# Side-chain changes in an antibody Fv directed at a bacterial bAvd-like domain-containing protein

The target was a bacterial bAvd-like domain-containing protein, with the sequence: MSSGSIPTVYVQWETFLHWLLDRTEGFPKRLRFTLTSRIDNRALDVFERLVEARYSRDKINLLSAINRDLEILRLLLRIAHDRRALDHRAFDHATVQIDTTGRMIGGWLRQQRQRSNTR

The starting Fv, its heavy (H:) and light (L:) chains each numbered sequentially and target residues left unprefixed, was: VH: EVQLVESGGGLVQPGGSLRLSCAASGFTFNYKYMHWVRQAPGKGLEWVASISPSFGFTYYADSVKGRFTISADTSKNTAYLQMNSLRAEDTAVYYCARQGDFESPLPFGYWGQGTLVTVSS VL: DIQMTQSPSSLSASVGDRVTITCRASQSIDDFLAWYQQKPGKAPKLLIYSASSLQSGVPSRFSGSRSGTDFTLTISSLQPEDFATYYCQQGWVDPLTFGQGTKVEIK

Predicted starting complex, target first:
């Protein structure tokens, strides 16, 4: 039974994570311990929760936490864009990739809640 | 230029084993998901397995779970499909595919030429 | 599993015709749909991703659209090199699934 795992969300997030870490590596040094670290940590937290979700029977709390992390990451990346650490194209790309991930997580969460209701 | 070259196909008896290889070039192999997709003669496409080469995470179609093993050797830029307990319905052309580019990673963006596996008495 | 149902299974058309192929998902897949072209003896080639986005190097006569769970591939003016089999594929949940294919033949 593989209905609790969506390989496409792992492809999506792993690809975005590599791209994002490359971008934040280029942020100004003055942002390193504030904005950069917060963005990197949020993106890595999403990855860690996705890894944990591979092995957990109760995924609802993990998926909900990912949704919250994605929301915060959107805001942090907006701040990075406002401070010119990300140009317009990079910010647009990040927004699309986070939104794509969010739609996948939302669909997965809905599926998990339906299973919980029928058990 | 992204290139994927499959090898290892052939004729095998039911219950037998084969190992397919997919030699990759033209990209950073570690960061790209690799897939196997098969096509029975005169039929449509069926996803078989996927792997993340960096982390070794694997995914299988129910029809092959427990019989097939996908793997990757990042030092050789090569993905593998070990096929055990082969059945007549496993007869197909097996394609290696790579994920899409970073803007659109979800589809099967690049494909090899395929290698034929025939399972017959 | 999500079933992807293509129609028609085959069609005959002349060079210059407008061709439309439909793919229906058995449940919502958002816009996580790709279209592929496959010529005899060749591997599939990605045409459209995310339902309507054109892959680099693909001619602009190809386009994709979505209405709910119905997806359409359109070839605005069929060329000789477009006679092939076309597949849709959902990328929403495992197992990843393809439509059964639509063969486009010379009339």
């Amino acid at each position: 039974m593989s209905s609790g795992s969506i390989p496409t969300v792992y492809v999506q997030w792993e690809t975005f994570l590599h791209w994002l870490l490359d971008r934040t590596e280029g942020f100004p040094k003055r942002l390193r311990f504030t904005l950069t670290s917060r963005i990197d940590n949020r993106a890595l937290d999403v990855f860690e929760r996705l890894v944990e979700a591979r092995y957990s029977r109760d995924k609802i709390n993990l998926l909900s936490a990912i949704n919250r992390d994605l929301e915060i990451l959107r805001l942090l990346l907006r701040i990075a864009h406002d401070r010119r650490a990300l140009d317009h194209r990079a910010f647009d790309h990040a927004t699309v990739q986070i939104d794509t991930t969010g739609r996948m997580i939302g669909g997965w969460l809905r599926q998990q809640r339906q299973r919980s209701n029928t058990r | 230029e992204v290139q994927l070259v499959e090898s290892g196909g052939g004729l095998v008896q039911p219950g037998g084993s084969l190992r397919l290889s997919c030699a990759a070039s033209g990209f950073t192999f570690n960061y790209k998901y690799m897939h196997w997709v098969r096509q029975a003669p005169g039929k449509g496409l069926e996803w078989v397995a996927s792997i993340s080469p960096s982390f070794g995470f694997t995914y299988y179609a129910d029809s092959v779970k427990g019989r097939f093993t996908i793997s990757a050797d990042t030092s050789k830029n090569t993905a593998y499909l070990q096929m055990n307990s082969l059945r007549a319905e496993d007869t197909a052309v097996y394609y290696c595919a790579r994920q899409g580019d970073f803007e659109s990673p979800l589809p099967f963006g690049y494909w090899g030429q395929g290698t034929l596996v025939t399972v017959s008495s | 599993d999500i079933q992807m149902t293509q129609s028609p299974s085959s069609l005959s058309a002349s060079v210059g015709d407008r061709v439309t192929i439909t793919c229906r998902a058995s449940q919502s897949i958002d816009d996580f749909l790709a279209w592929y072209q496959q010529k005899p003896g060749k591997a599939p080639k990605l045409l459209i991703y995310s339902a309507s986005s054109l892959q680099s190097g693909v001619p602009s006569r190809f386009s994709g659209s979505r209405s709910g769970t119905d997806f359409t591939l359109t070839i605005s003016s069929l060329q000789p090199e477009d006679f092939a089999t076309y597949y849709c594929q959902q990328g929403w949940v495992d197992p990843l699934t393809f439509g059964q294919g639509t063969k486009v033949e010379i009339k």

All structures and binding effects described here are model predictions and may differ from what experiments would show.

## The light-chain loops

The first candidate combined L:W92F and L:V93N. The tryptophan had packed against R103, M104 and G107 and made a backbone hydrogen bond to T8, while the valine lay against I6. The pair was predicted to tighten the binder's hold, and the candidate became the incumbent, the best design so far. L:F92 rested on G107, L:N93 only grazed I6 and Q111, and L:L96 gained contact with P7. A smaller ring may have let the loop settle better, although neither change was tested alone.

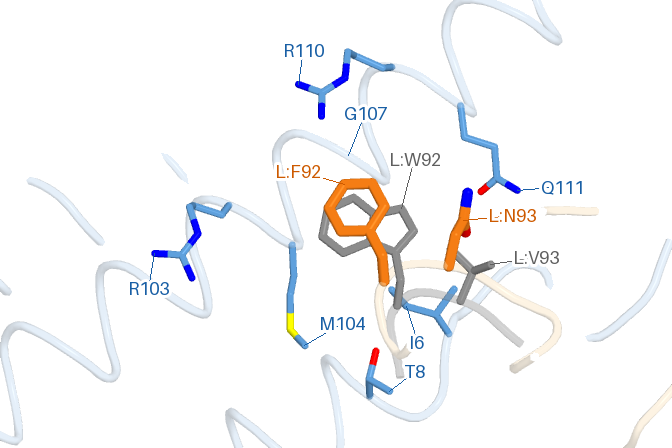
L:W92F and L:V93N near I6, T8, R103, M104 and G107, with old side chains in gray, new ones in orange and target residues in blue. The close-ups each come from a single predicted structure, whose polar contacts are dashed; some don't hold up in repeat predictions, and the text doesn't count them.

L:L96F replaced a leucine that touched P7 and T8. Following this change, the Fv was expected to bind more weakly than the incumbent. The phenylalanine reached only P7, while H:F57 lost R54 and H:L106 lost Q12, suggesting that in these surroundings the ring disturbed neighbouring contacts.

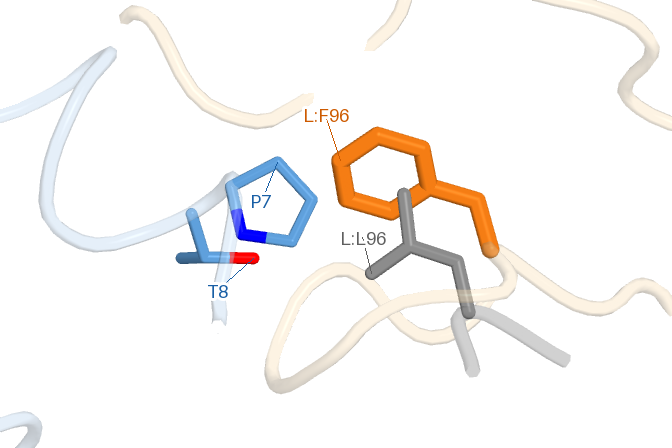
L:L96F beside target P7 and T8.

L:F32S removed a ring lying across T100, R103 and M104. Applied to the incumbent, it strongly disfavored predicted binding. Serine scarcely reached M104, and new contacts elsewhere did not compensate. This helical face probably needs a broad nonpolar side chain to cover the methionine and the aliphatic stem of the arginine.

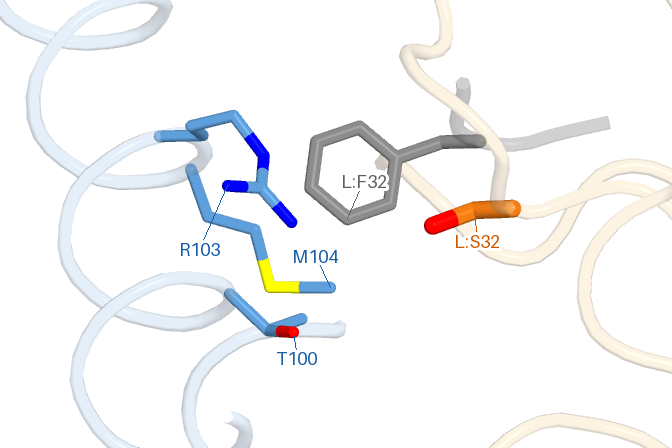
L:F32S facing target T100, R103 and M104.

## CDR-H1 and the light-chain contacts

H:Y31R was paired with L:P95G. The tyrosine had rested on H18, and the proline had no persistent target contact. This candidate's computed binding outperformed the incumbent's, and both changes were carried forward. H:R31 kept the H18 contact and added a salt bridge to D22, L:G95 brushed S5 and I6, and H:L106 gained V11. Either the charge pairing or a more flexible CDR-L3 could account for the gain.

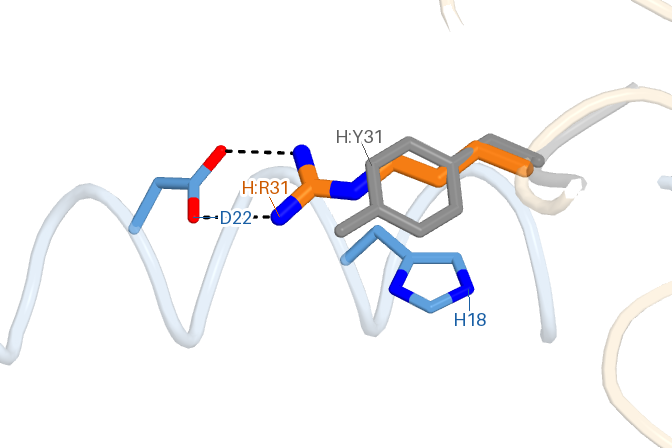
H:Y31R with target H18 and D22.

L:F32Y added a hydroxyl to the ring covering T100, R103 and M104, and L:L96G removed a side chain that now lay against I6. Together they loosened the predicted hold. L:Y32 touched T100 and hydrogen-bonded to R103 but no longer packed on M104, and L:G96 hardly met I6. The L:D31 salt bridge to R103 and the L:F92 contacts with T8 and G107 also disappeared. The new polar bond apparently could not repay these losses.

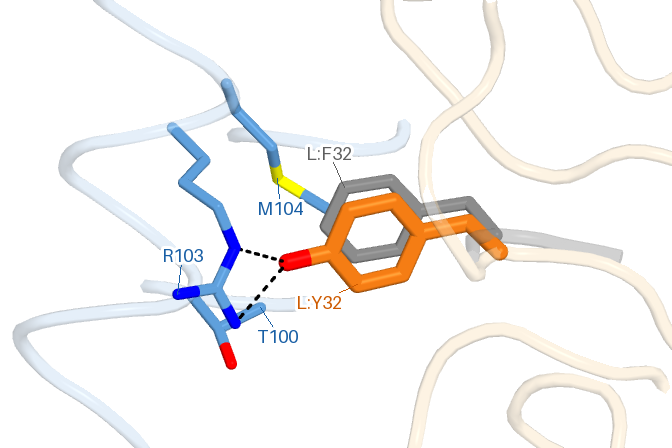
L:F32Y alongside target T100, R103 and M104.

## The CDR-H3 tip and CDR-H2

L:F32Y next appeared with H:L106V. The phenylalanine had covered T100, R103 and M104, and the leucine had sat among T8, V11, Q12 and M104, bridging two target helices. With these changes, modelled binding was much weaker. H:V106 made no lasting contact, L:Y32 retained only M104, and H:P105 left T15. Valine was probably too short to span the site, though the tyrosine may have shared responsibility.

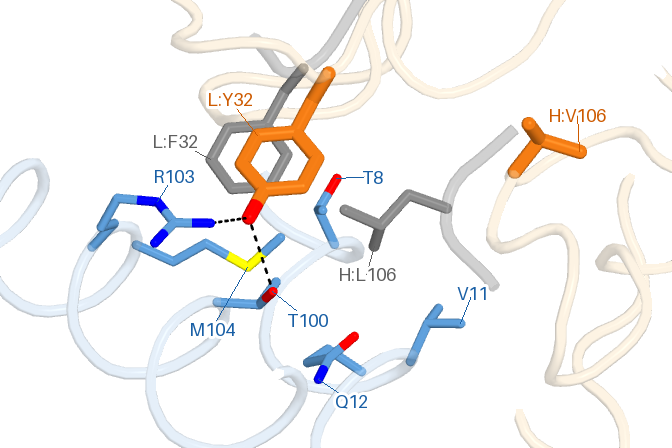
H:L106V and L:F32Y among target T8, V11, Q12, T100, R103 and M104.

H:S52F exchanged a serine hydrogen-bonded to E14 for a large ring. This single change heavily disfavored computed binding. The ring packed against E14 but could not donate a hydrogen bond; H:F55 lost its contact with that glutamate, and H:Y59 lost its bond to R54. The likely cause was crowding of a carboxylate that favors small polar partners.

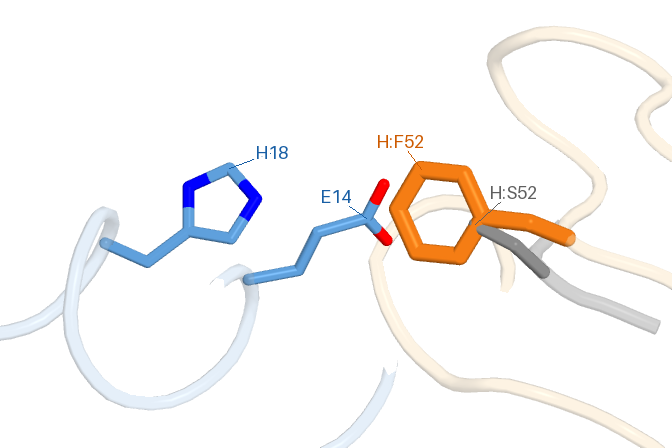
H:S52F near target E14 and H18.

H:F57T and H:L106N replaced two hydrophobic residues, the first touching F47, V51 and R54 and the second T8, V11, Q12 and M104. The candidate underperformed the incumbent in predicted binding. Threonine only skimmed R54, asparagine found no stable partner, and H:P105 again left T15. Both smaller, polar side chains presumably left nonpolar surface uncovered, and their effects could not be separated.

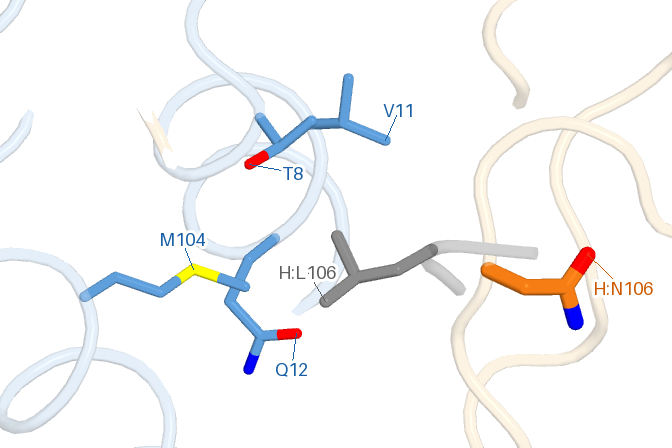
H:L106N with target T8, V11, Q12 and M104.

H:F55L altered a ring that contacted E14 and F47, while H:L106Q altered the leucine set among T8, V11, Q12 and M104. The modelled hold became far looser. H:L55 kept only F47, H:F57 lost that residue, and H:Q106 made no sustained contact. Glutamine has enough length, so the result suggested that position 106 also needs hydrophobic character, although H:F55L may have contributed.

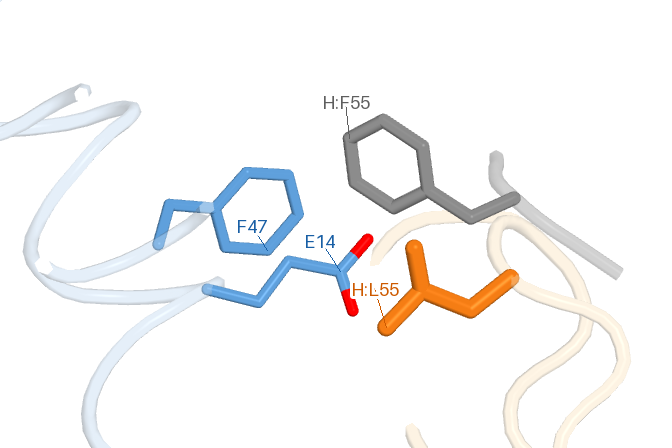
H:F55L next to target E14 and F47.

H:S52G removed the hydroxyl bonded to E14, and H:P105M replaced the proline resting on T15. The resulting Fv was expected to bind more weakly. Glycine made little contact with E14, although H:S54 took up hydrogen bonding to it, and methionine reached both T15 and Q97. H:F55 lost E14 and H:F57 lost F47. Disturbed CDR-H2 packing, or the loss of proline's restraint on CDR-H3, may have outweighed the new contacts.

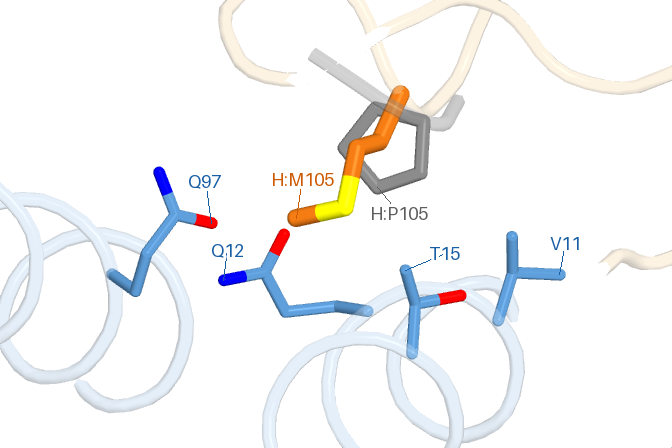
H:P105M near target V11, Q12, T15 and Q97.

## Around H18, H93 and the target's N-terminus

H:R31E reversed the charge of the residue that touched H18 and paired with D22, and H:F102L replaced a ring contacting H93. The combination was predicted to be roughly neutral for binding, and the incumbent stayed. H:E31 kept H18 without the salt bridge, while H:L102 packed against W19. Unless the changes offset each other, the D22 bridge was worth little, which cautioned against crediting it with the earlier gain.

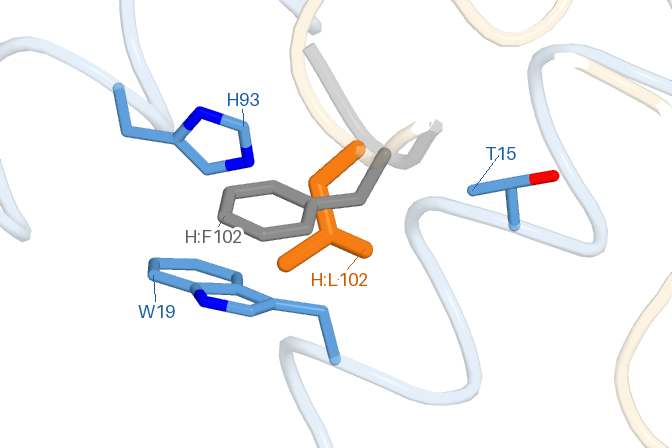
H:F102L beside target T15, W19 and H93.

H:Y59H was combined with L:G95D. The tyrosine had packed against P7 and R54 and hydrogen-bonded to the latter; the glycine had lightly touched S5 and I6. Computed binding paralleled the incumbent's, and neither change was kept. Histidine contacted P7 and Y10, aspartate just reached S5, and the H:T58 backbone bonded to R54, perhaps standing in for the lost tyrosine hydroxyl.

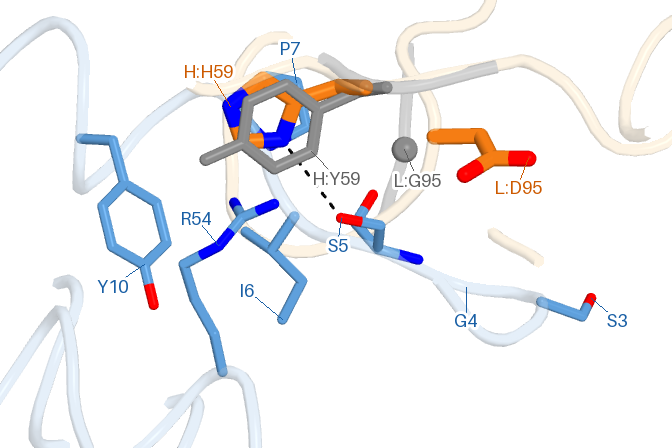
H:Y59H and L:G95D near target S5, I6, P7, Y10 and R54.

L:L96F was then applied to the current incumbent, in which the leucine lay against I6. It tightened the predicted hold and was carried forward. The ring packed against both P7 and T8, and the framework residue H:W47 gained contact with P7. The same change had been unfavorable before H:Y31R and L:P95G were present. Plausibly, the adjacent glycine now gave the loop the freedom to seat the ring against the start of the helix.

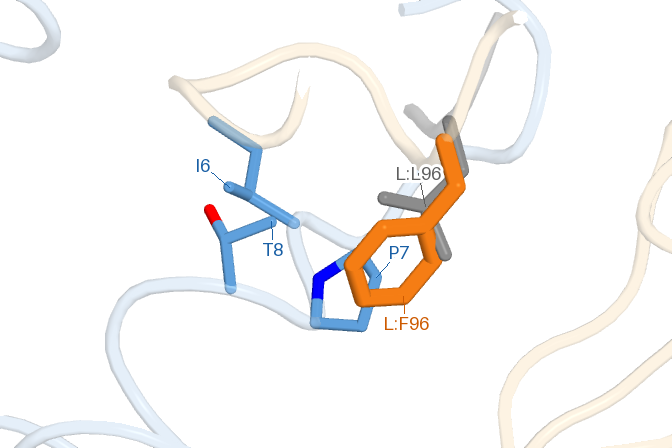
L:L96F with target I6, P7 and T8.

## The third loops and neighbouring contacts

H:E103G changed a residue whose backbone bonded to Q97, and L:D31P removed an aspartate paired with R103. Modelled binding was weaker after these changes. Glycine merely brushed H93 and Q97, proline hardly touched R103, and H:W47 lost P7. The missing salt bridge was a likely cost, and because glycine and proline both alter backbone preferences, either loop may also have shifted.

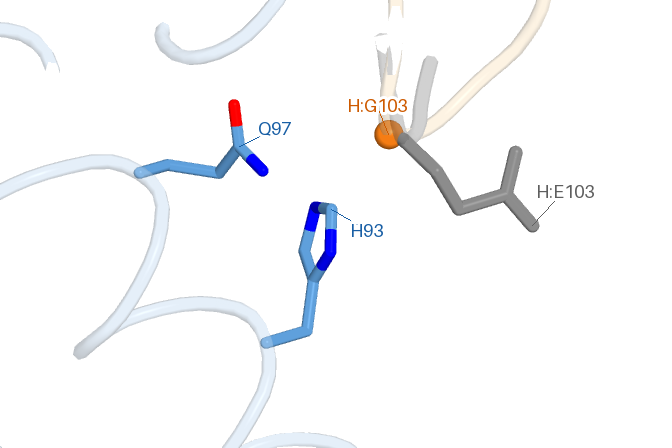
H:E103G facing target H93 and Q97.

H:L106E placed a charge where leucine touched T8, V11 and M104, and L:G95F enlarged a glycine that grazed P7 and T8. The pair was predicted to disfavor binding strongly. L:F95 packed against G4 and S5, but H:E106 held no consistent contact, and both H:Y33 and H:Y59 lost Y10. A carboxylate is costly to bury against nonpolar residues, and the added ring may also have constrained CDR-L3.

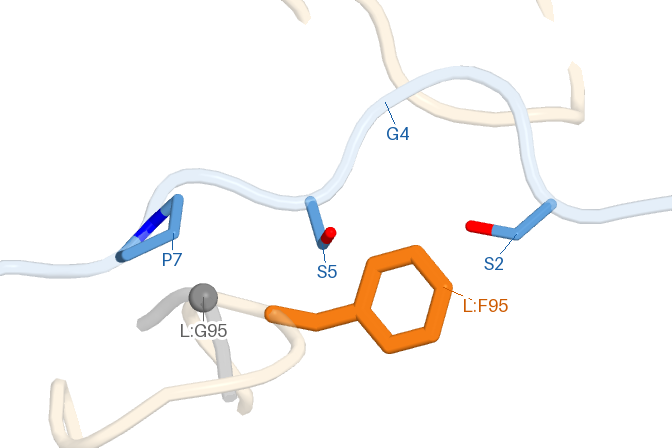
L:G95F near target S2, G4, S5 and P7.

H:F57L and H:F102V replaced rings that contacted, respectively, F47, V51 and R54, and W19 and H93. Expected binding approximately matched the incumbent's, so the pair was not adopted. Leucine retained F47 and R54, and valine touched T15 and H93. Both sites appeared to accept an aliphatic side chain in place of an aromatic one.

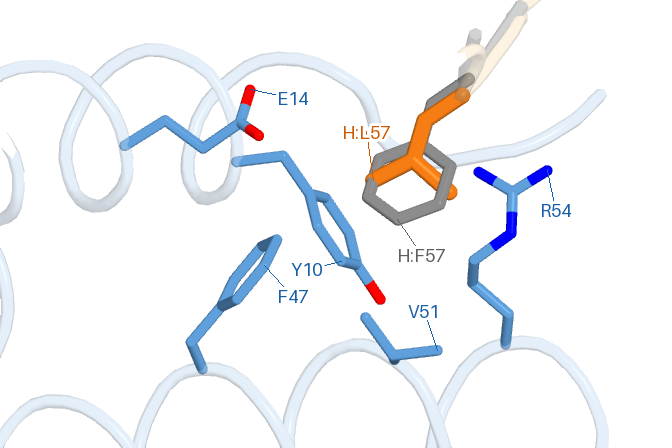
H:F57L among target Y10, E14, F47, V51 and R54.

H:F57L, again replacing the ring on F47, V51 and R54, was also combined with L:N93V, which restored the starting residue where asparagine now touched I6. The predicted hold remained about as it was, and the incumbent stood. Leucine again kept F47 and R54, while valine packed against G107 and W108. This tolerance at L:93 hinted that L:W92F had mattered more in the first candidate, although the surrounding loop had since changed.

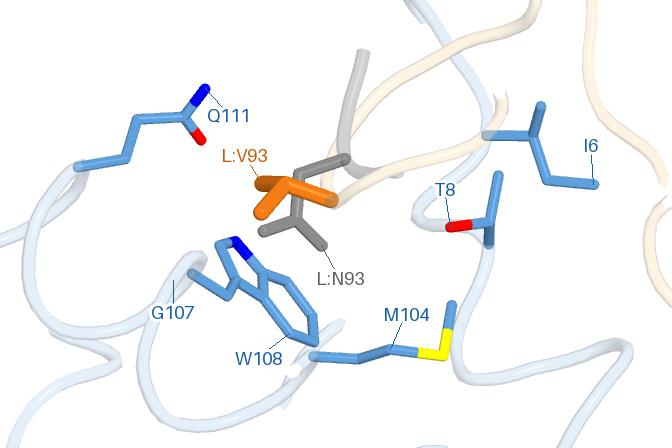
L:N93V near target I6, G107, W108 and Q111.

## What the predictions favor at this target

The best design carried H:Y31R, L:W92F, L:V93N, L:P95G and L:L96F. It was predicted to bind far better than the starting Fv, with a confidently modelled interface.

Its sequence was: VH: EVQLVESGGGLVQPGGSLRLSCAASGFTFNRKYMHWVRQAPGKGLEWVASISPSFGFTYYADSVKGRFTISADTSKNTAYLQMNSLRAEDTAVYYCARQGDFESPLPFGYWGQGTLVTVSS VL: DIQMTQSPSSLSASVGDRVTITCRASQSIDDFLAWYQQKPGKAPKLLIYSASSLQSGVPSRFSGSRSGTDFTLTISSLQPEDFATYYCQQGFNDGFTFGQGTKVEIK

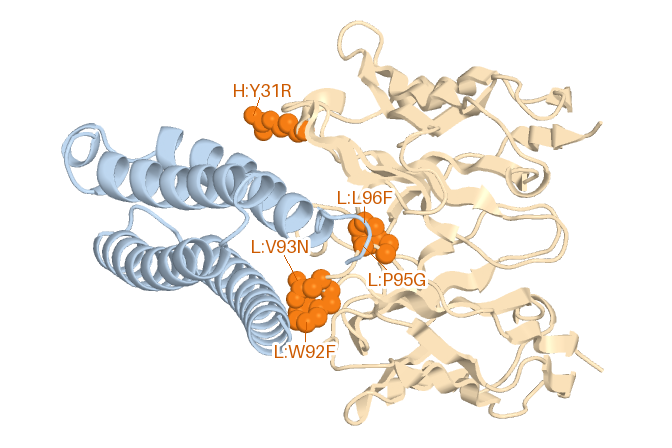
The whole final complex, with the target in pale blue, the binder in pale orange and side chains that differ from the start as orange spheres.

The predictions favored hydrophobic coverage of the target's helices around M104: phenylalanine at L:32 over T100, R103 and M104, and leucine at H:106 against T8, V11 and M104. Every candidate that altered either position had weaker predicted binding, although only L:F32S was tested alone. In CDR-L3, the favored arrangement was phenylalanine at L:92 against R103, M104 and G107, and phenylalanine at L:96 on P7 and T8, the latter only in a background that included glycine at L:95.

Polar partners surrounded this core. E14 was best served by the small hydrogen-bonding serine at H:52, supported by H:Y33 and H:F55, while R103 paired with L:D30 and L:D31. Changes at H:31, H:59 and L:93 were tolerated in the combinations tried, as were aliphatic hydrophobic residues at H:57 and H:102.

The predictions argued against bulk at H:52, a small polar residue at L:32, and shorter, polar or charged residues at H:106. They also discouraged giving up established packing for a new hydrogen bond.